Side-chain substitutions in a minibinder against a Streptomyces XRE family transcriptional regulator

Target sequence: MRPKYPKHRLVSPDLLKLLMKRTGTGREVSVRDLADIVGVPHQTIGHLTAGTRIDVDGGLAHRIAAAIGVDDAILWIPVQRAGLMLLGAAADDRTTADPQATVA

Starting binder: QKEASESASEKEREERLKDLRKIFLILLKHAKENGKSKEDAFKKIEQLRNNFGEDNFEKVVKEFQ

Folding the sequences together gives this model.
């Protein structure tokens, strides 16, 4: 099974905001517009533009880049390997920690 | 008549140049941080040429060469 680690890391929140303004299609997209296009709450996009969240799963990373009309590699670092290399112990183990809610 | 339209268009042109410069700077920094040459960043930016206009794009490219 695959770990739940973030698959892609945002290059820069400033870059994201610039490309939302000057998209690959040439039309400005707002936080709300982008969120609607990619199918997430607008808070998700807001946190990315604010820099309070920088890691997303690769599917969302791709949908954001596609909505803006740019190549994934301009906005995202594929951290599947970089994240593992950087943290080494980036804990494939975290997926089994707590979902065990045995209330009975 | 046309002068008013050209003034508004020129203002928008300058704003696009400022934004393109910022994008270039971020991509160049990113390329350097990832051990890539400057030419790798220029190749990535080349894909944006049509969106920013050829004149704007060439002006900015000259500034970063």
């Amino acid at each position: 099974m695959r770990p739940k680690y973030p698959k892609h890391r945002l290059v820069s929140p400033d870059l994201l905001k610039l490309l939302m303004k000057r998209t690959g299609t040439g039309r400005e997209v707002s936080v709300r517009d982008l969120a609607d296009i990619v199918g997430v709450p607008h808070q998700t996009i807001g946190h990315l533009t604010a820099g309070t969240r920088i890691d997303v799963d690769g599917g969302l990373a791709h949908r954001i880049a596609a909505a803006i009309g740019v190549d994934d590699a301009i906005l995202w670092i594929p951290v599947q390997r970089a994240g593992l290399m950087l943290l080494g112990a980036a804990a494939d183990d975290r997926t089994t920690a707590d979902p065990q809610a045995t209330v009975a | 008549q046309k002068e008013a339209s050209e003034s508004a268009s020129e203002k928008e042109r300058e704003e696009r140049l400022k934004d393109l410069r910022k994008i270039f700077l971020i991509l160049l920094k990113h390329a350097k941080e990832n051990g890539k040459s400057k030419e790798d960043a220029f190749k990535k930016i080349e894909q944006l040429r049509n969106n920013f206009g050829e004149d704007n794009f060439e002006k900015v490219v000259k500034e970063f060469q």

All structures and outcomes here were computed, and no affinity was measured.

Mutant 1. D19Y, L27M and H30Y were made in the starting design, which served as the template (the best design so far). Binder Asp19 had formed salt bridges with target Lys21 and Arg22, Leu27 had touched target Ile74, and His30 had met target Val11 and Ile77. In silico, this looked like a large downgrade. No reliable pose emerged, and losing the salt bridges was one plausible cause.

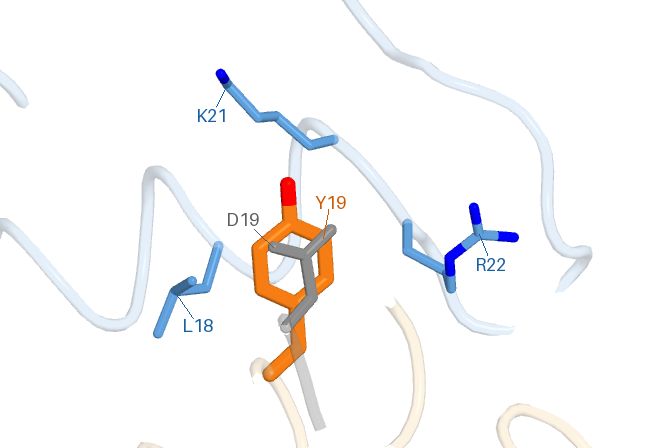
D19Y beside target Leu18, Lys21 and Arg22, with the old side chain gray, the new one orange and target residues blue. The close-ups each come from a single predicted structure, whose polar contacts are dashed; the discussion ignores those that don't recur across predictions.

Mutant 2. I23E, I26L and L27I changed the binder's first helix, where Ile23 had rested on target Leu15 and Leu18, Ile26 on Asp14 and Leu15, and Leu27 on Ile74. Predicted binding was far worse than the template's. All three kept their partners, but Glu23 placed a charge among target leucines, where shedding water was probably costly.

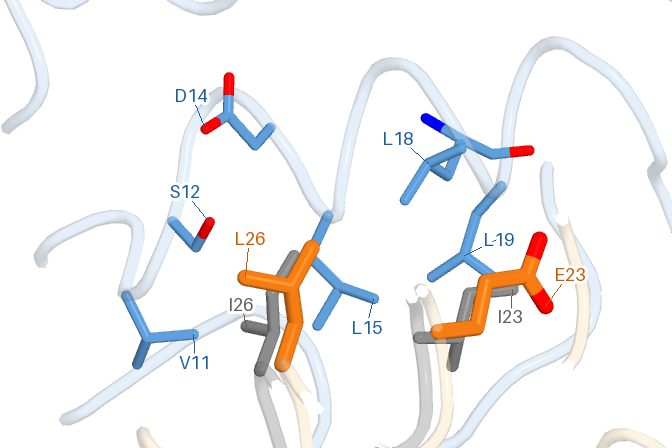
I26L and I23E near target Asp14, Leu15, Leu18 and Leu19.

Mutant 3. L27A, L48A and F52M replaced side chains that had leaned on target Ile74, Leu19 and Arg22, respectively. The modelled complex was much less tight. Ala27 lost steady contact, while Ala48 and Met52 only grazed the target, suggesting too little hydrophobic bulk remained.

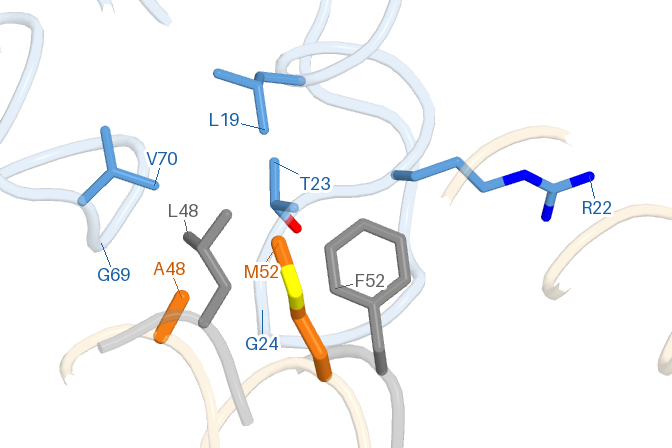
L48A and F52M near target Leu19, Arg22, Gly69 and Val70, with the old binder laid onto the new pose.

Mutant 4. K22E and D40V altered binder Lys22, which had lain against target Leu18, and Asp40, which had no steady partner. The computed result was a wash. Glu22 only brushed Leu18 and Val40 stayed free, so both positions seemed peripheral.

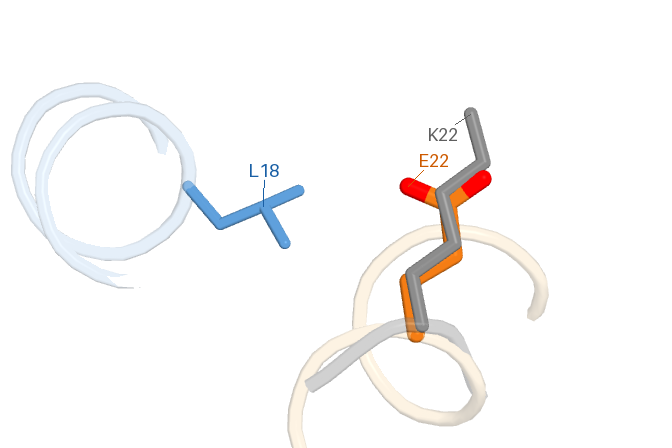
K22E beside target Leu18, with the old binder laid onto the new pose.

Mutant 5. R16M, D19P and H30Q replaced binder Arg16, which had touched target Arg22 despite their like charges, the salt-bridging Asp19, and His30, the neighbor of target Val11 and Ile77. The mutant was predicted to bind far worse. Met16 still met Arg22 and Gln30 kept Val11, but Pro19 formed no salt bridges. Proline, lacking a backbone NH, may also have disturbed the helix.

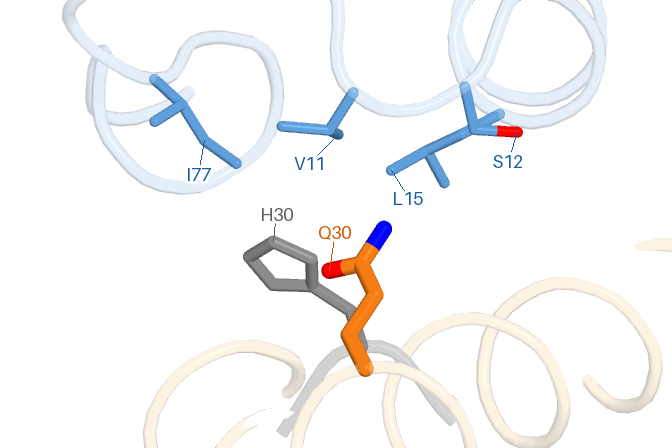
H30Q near target Val11 and Ile77.

Mutant 6. E15R, R16E and L48H changed binder Glu15 and Arg16, both beside target Arg22, and Leu48, which had rested on target Leu19. The complex was expected to be much weaker. Arg15 and Glu16 only grazed Arg22. His48 still reached Leu19, but its polar ring probably suited that hydrophobic site poorly.

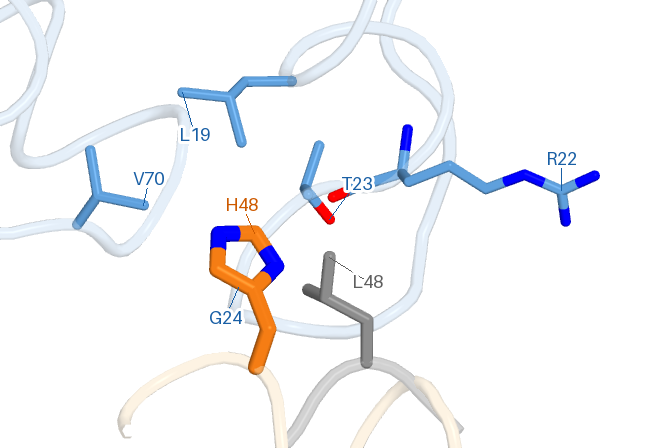
L48H near target Leu19, Arg22 and Val70.

Mutant 7. E15A and I23R replaced binder Glu15, which had brushed target Arg22, and Ile23, which had sat on target Leu15 and Leu18. Computationally, this was a large step down, with no dependable pose. Together with mutant 2, it suggested that this leucine patch disfavored either charge at binder position 23.

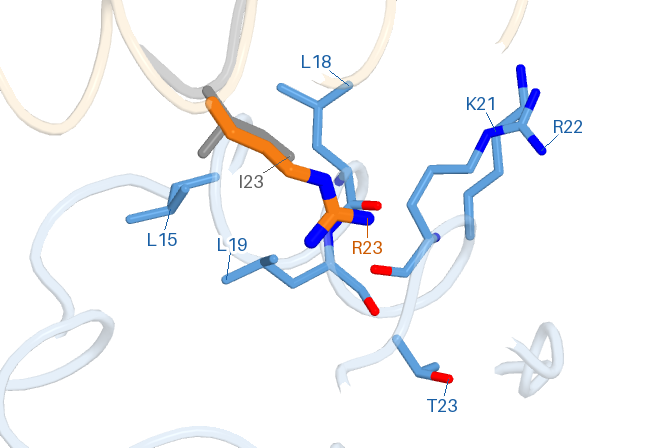
I23R near target Leu15, Leu18 and Leu19, with the mutant laid onto the earlier design's pose.

Mutant 8. K44R and F52K changed the binder's second helix, where Lys44 had touched target Ala73 and Ile74, and Phe52 had covered target Arg22. Predicted binding fell far below the template's. Arg44 kept only Ile74, and Lys52 had no steady contact. Trading an aromatic ring for a positive charge near arginine was a likely liability.

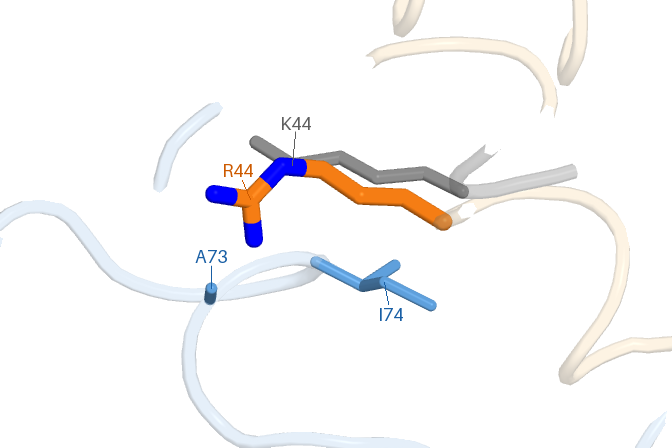
K44R beside target Ala73 and Ile74.

Mutant 9. L27R and F52I replaced the binder residues lying on target Ile74 and Arg22, respectively. The modelled complex was less tight than the template's. Arg27 gained hydrogen bonds to the backbone of target Ala73 and Ile74, but Ile52 lost contact. Hydrophobicity alone apparently could not replace the phenylalanine ring.

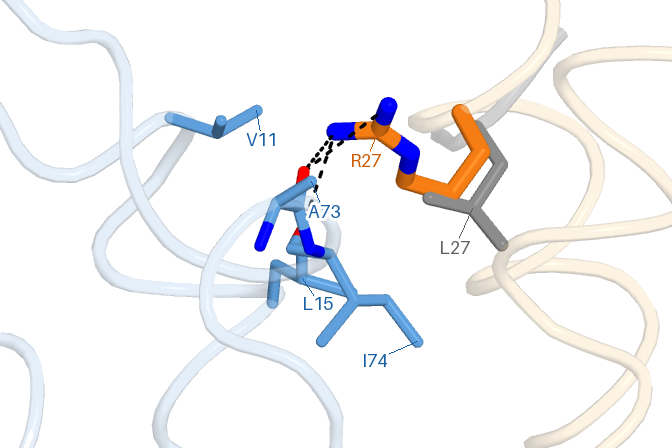
L27R near target Leu15, Ala73 and Ile74.

Mutant 10. H30S and N51Q altered binder His30, beside target Val11 and Ile77, and Asn51, which had hydrogen-bonded to the backbone of target Gly24. In silico, the pair made little difference. Ser30 scarcely reached its partners, and Gln51 lay against target Thr23 and Gly24 without that bond. Neither original interaction seemed essential.

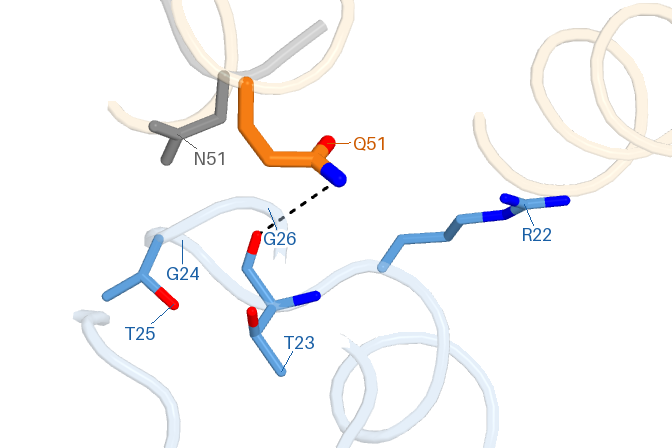
N51Q beside target Thr23 and Gly24.

Mutant 11. R16I and I26F replaced binder Arg16, next to target Arg22, and Ile26, which had met target Asp14 and Leu15. The mutant was expected to bind far worse. Ile16 still touched Arg22, while Phe26 met target Ser12 and Leu15, and binder Asp19 no longer nestled against Arg22. The larger ring may have shifted the helix, although every mutant lacking Arg16 also fared badly.

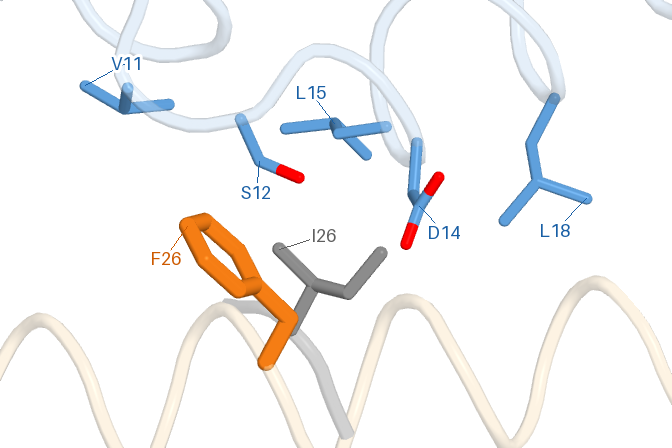
I26F near target Ser12, Asp14 and Leu15.

Mutant 12. L48Y, N51F and F52M changed binder residues that had contacted target Leu19, Gly24 and Arg22, respectively. The computed complex was much weaker. Tyr48 reached target Leu19, Arg22 and Thr23 and hydrogen-bonded to the Arg22 backbone, while Phe51 moved to target Gly26 and Met52 lost contact. The new interactions apparently did not make up for those surrendered.

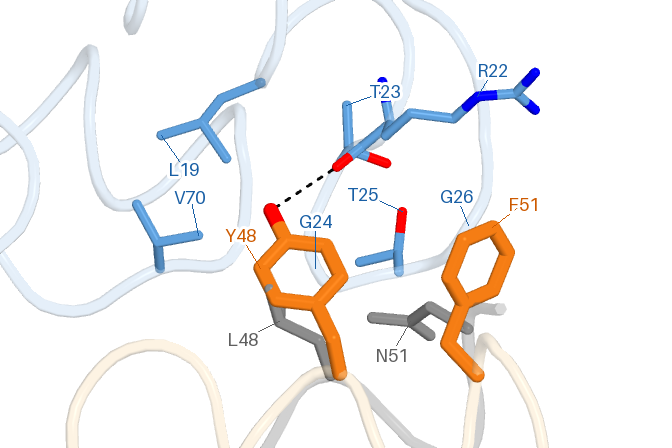
L48Y and N51F near target Leu19, Arg22, Thr23 and Gly26.

Mutant 13. E15S and I23V altered binder Glu15, at the edge of target Arg22, and Ile23, on target Leu15 and Leu18. The prediction was roughly a draw. Ser15 hydrogen-bonded to Arg22, and Val23 kept both leucines, consistent with a need for nonpolar character at position 23.

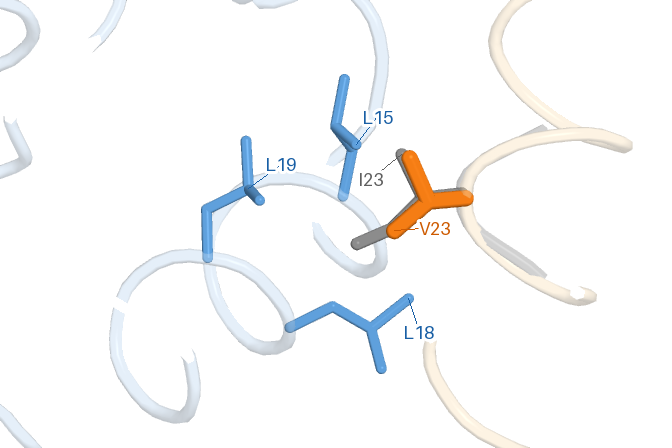
I23V near target Leu15, Leu18 and Leu19, with the old binder laid onto the new pose.

Mutant 14. K2P, D40A and N50K changed one residue in a binder loop and two in the second helix, none in steady contact with the target. Predicted binding was better, and this mutant became the template. Only Lys50 gained a partner, target Gly24. Binder Leu27 also reached target Leu15, Gln47 met target Ile74, and Asn51 hydrogen-bonded to the target's Arg22 backbone. Those three contacts had also appeared in mutant 13, so they alone did not explain the gain, and no substitution could be singled out.

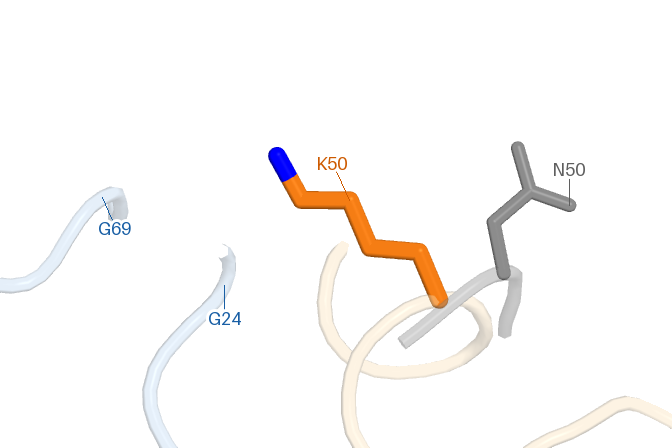
N50K near target Gly24 and Gly69.

Mutant 15. E6G, K18R and F24M replaced first-helix binder residues with no steady target partners. The modelled complex was about as tight as the template's. The new residues also stayed clear of the target, which probably explained the tolerance despite small contact shifts elsewhere.

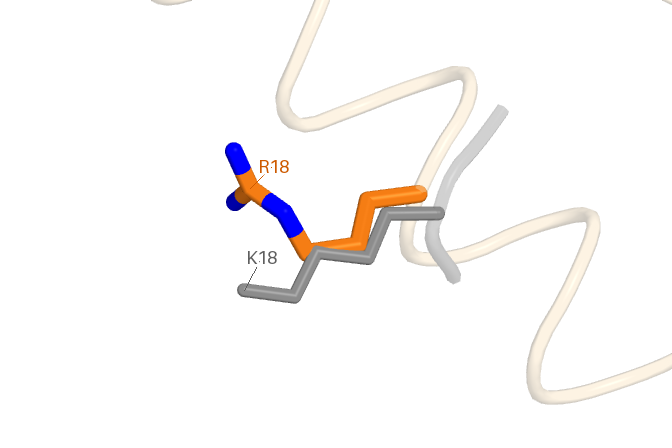
K18R, with no target residue close enough to be drawn.

Mutant 16. L27Y and F57V replaced binder Leu27, now resting on target Leu15, and Phe57, a third-helix residue without steady target contact. In silico, this looked like an upgrade, and both substitutions were kept. Tyr27 retained Leu15 and hydrogen-bonded to the backbone of target Ile74, while binder Leu48 gained Ile74 and Phe52 gained target Leu19. Tyrosine plausibly suited a hydrophobic site bordered by exposed backbone, although Val57 could have contributed indirectly.

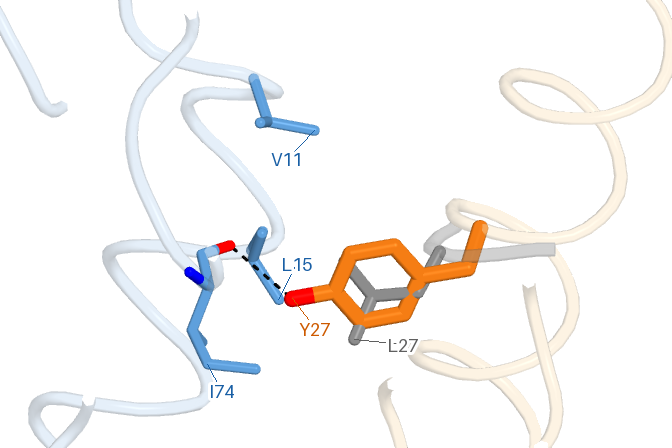
L27Y near target Val11, Leu15 and Ile74.

Mutant 16 was the best design overall. It carried K2P, L27Y, D40A, N50K and F57V, had a confidently modelled interface, and was predicted to bind far better than the starting design.

Final binder: QPEASESASEKEREERLKDLRKIFLIYLKHAKENGKSKEAAFKKIEQLRKNFGEDNVEKVVKEFQ

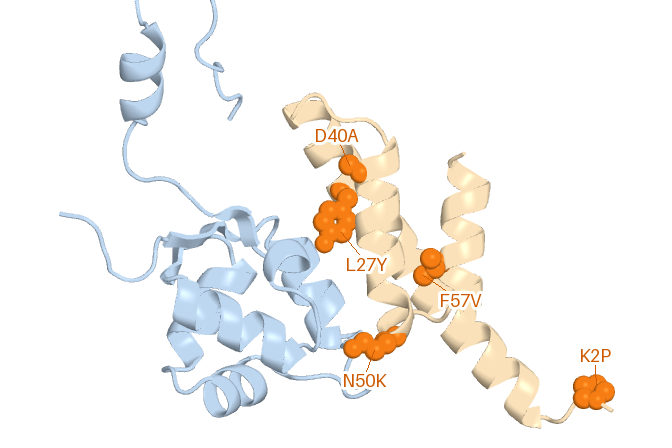
The final complex, with the target pale blue, the binder pale orange and side chains that differ from the start as orange spheres.

Overall, the predictions favored covering target Leu15, Leu18, Leu19 and Ile74 with nonpolar side chains: isoleucine or valine at binder position 23, isoleucine at 26 and leucine at 48. Tyrosine at 27 combined such packing with a backbone hydrogen bond. Around target Lys21 and Arg22, they favored acidic Asp19 and aromatic Phe52, with binder Glu12 adding a salt bridge in the final model and Arg16 retained despite its like charge. Binder Lys44, Lys50 and Asn51 supplied long or polar side chains at the rim, while positions 22, 30 and 40 tolerated some change.

The predictions argued against charge at binder position 23, small, polar or aromatic replacements for Leu48, and the loss of Arg16, Asp19, Ile26 or Phe52. Because substitutions always came in groups, each of these preferences remained an inference.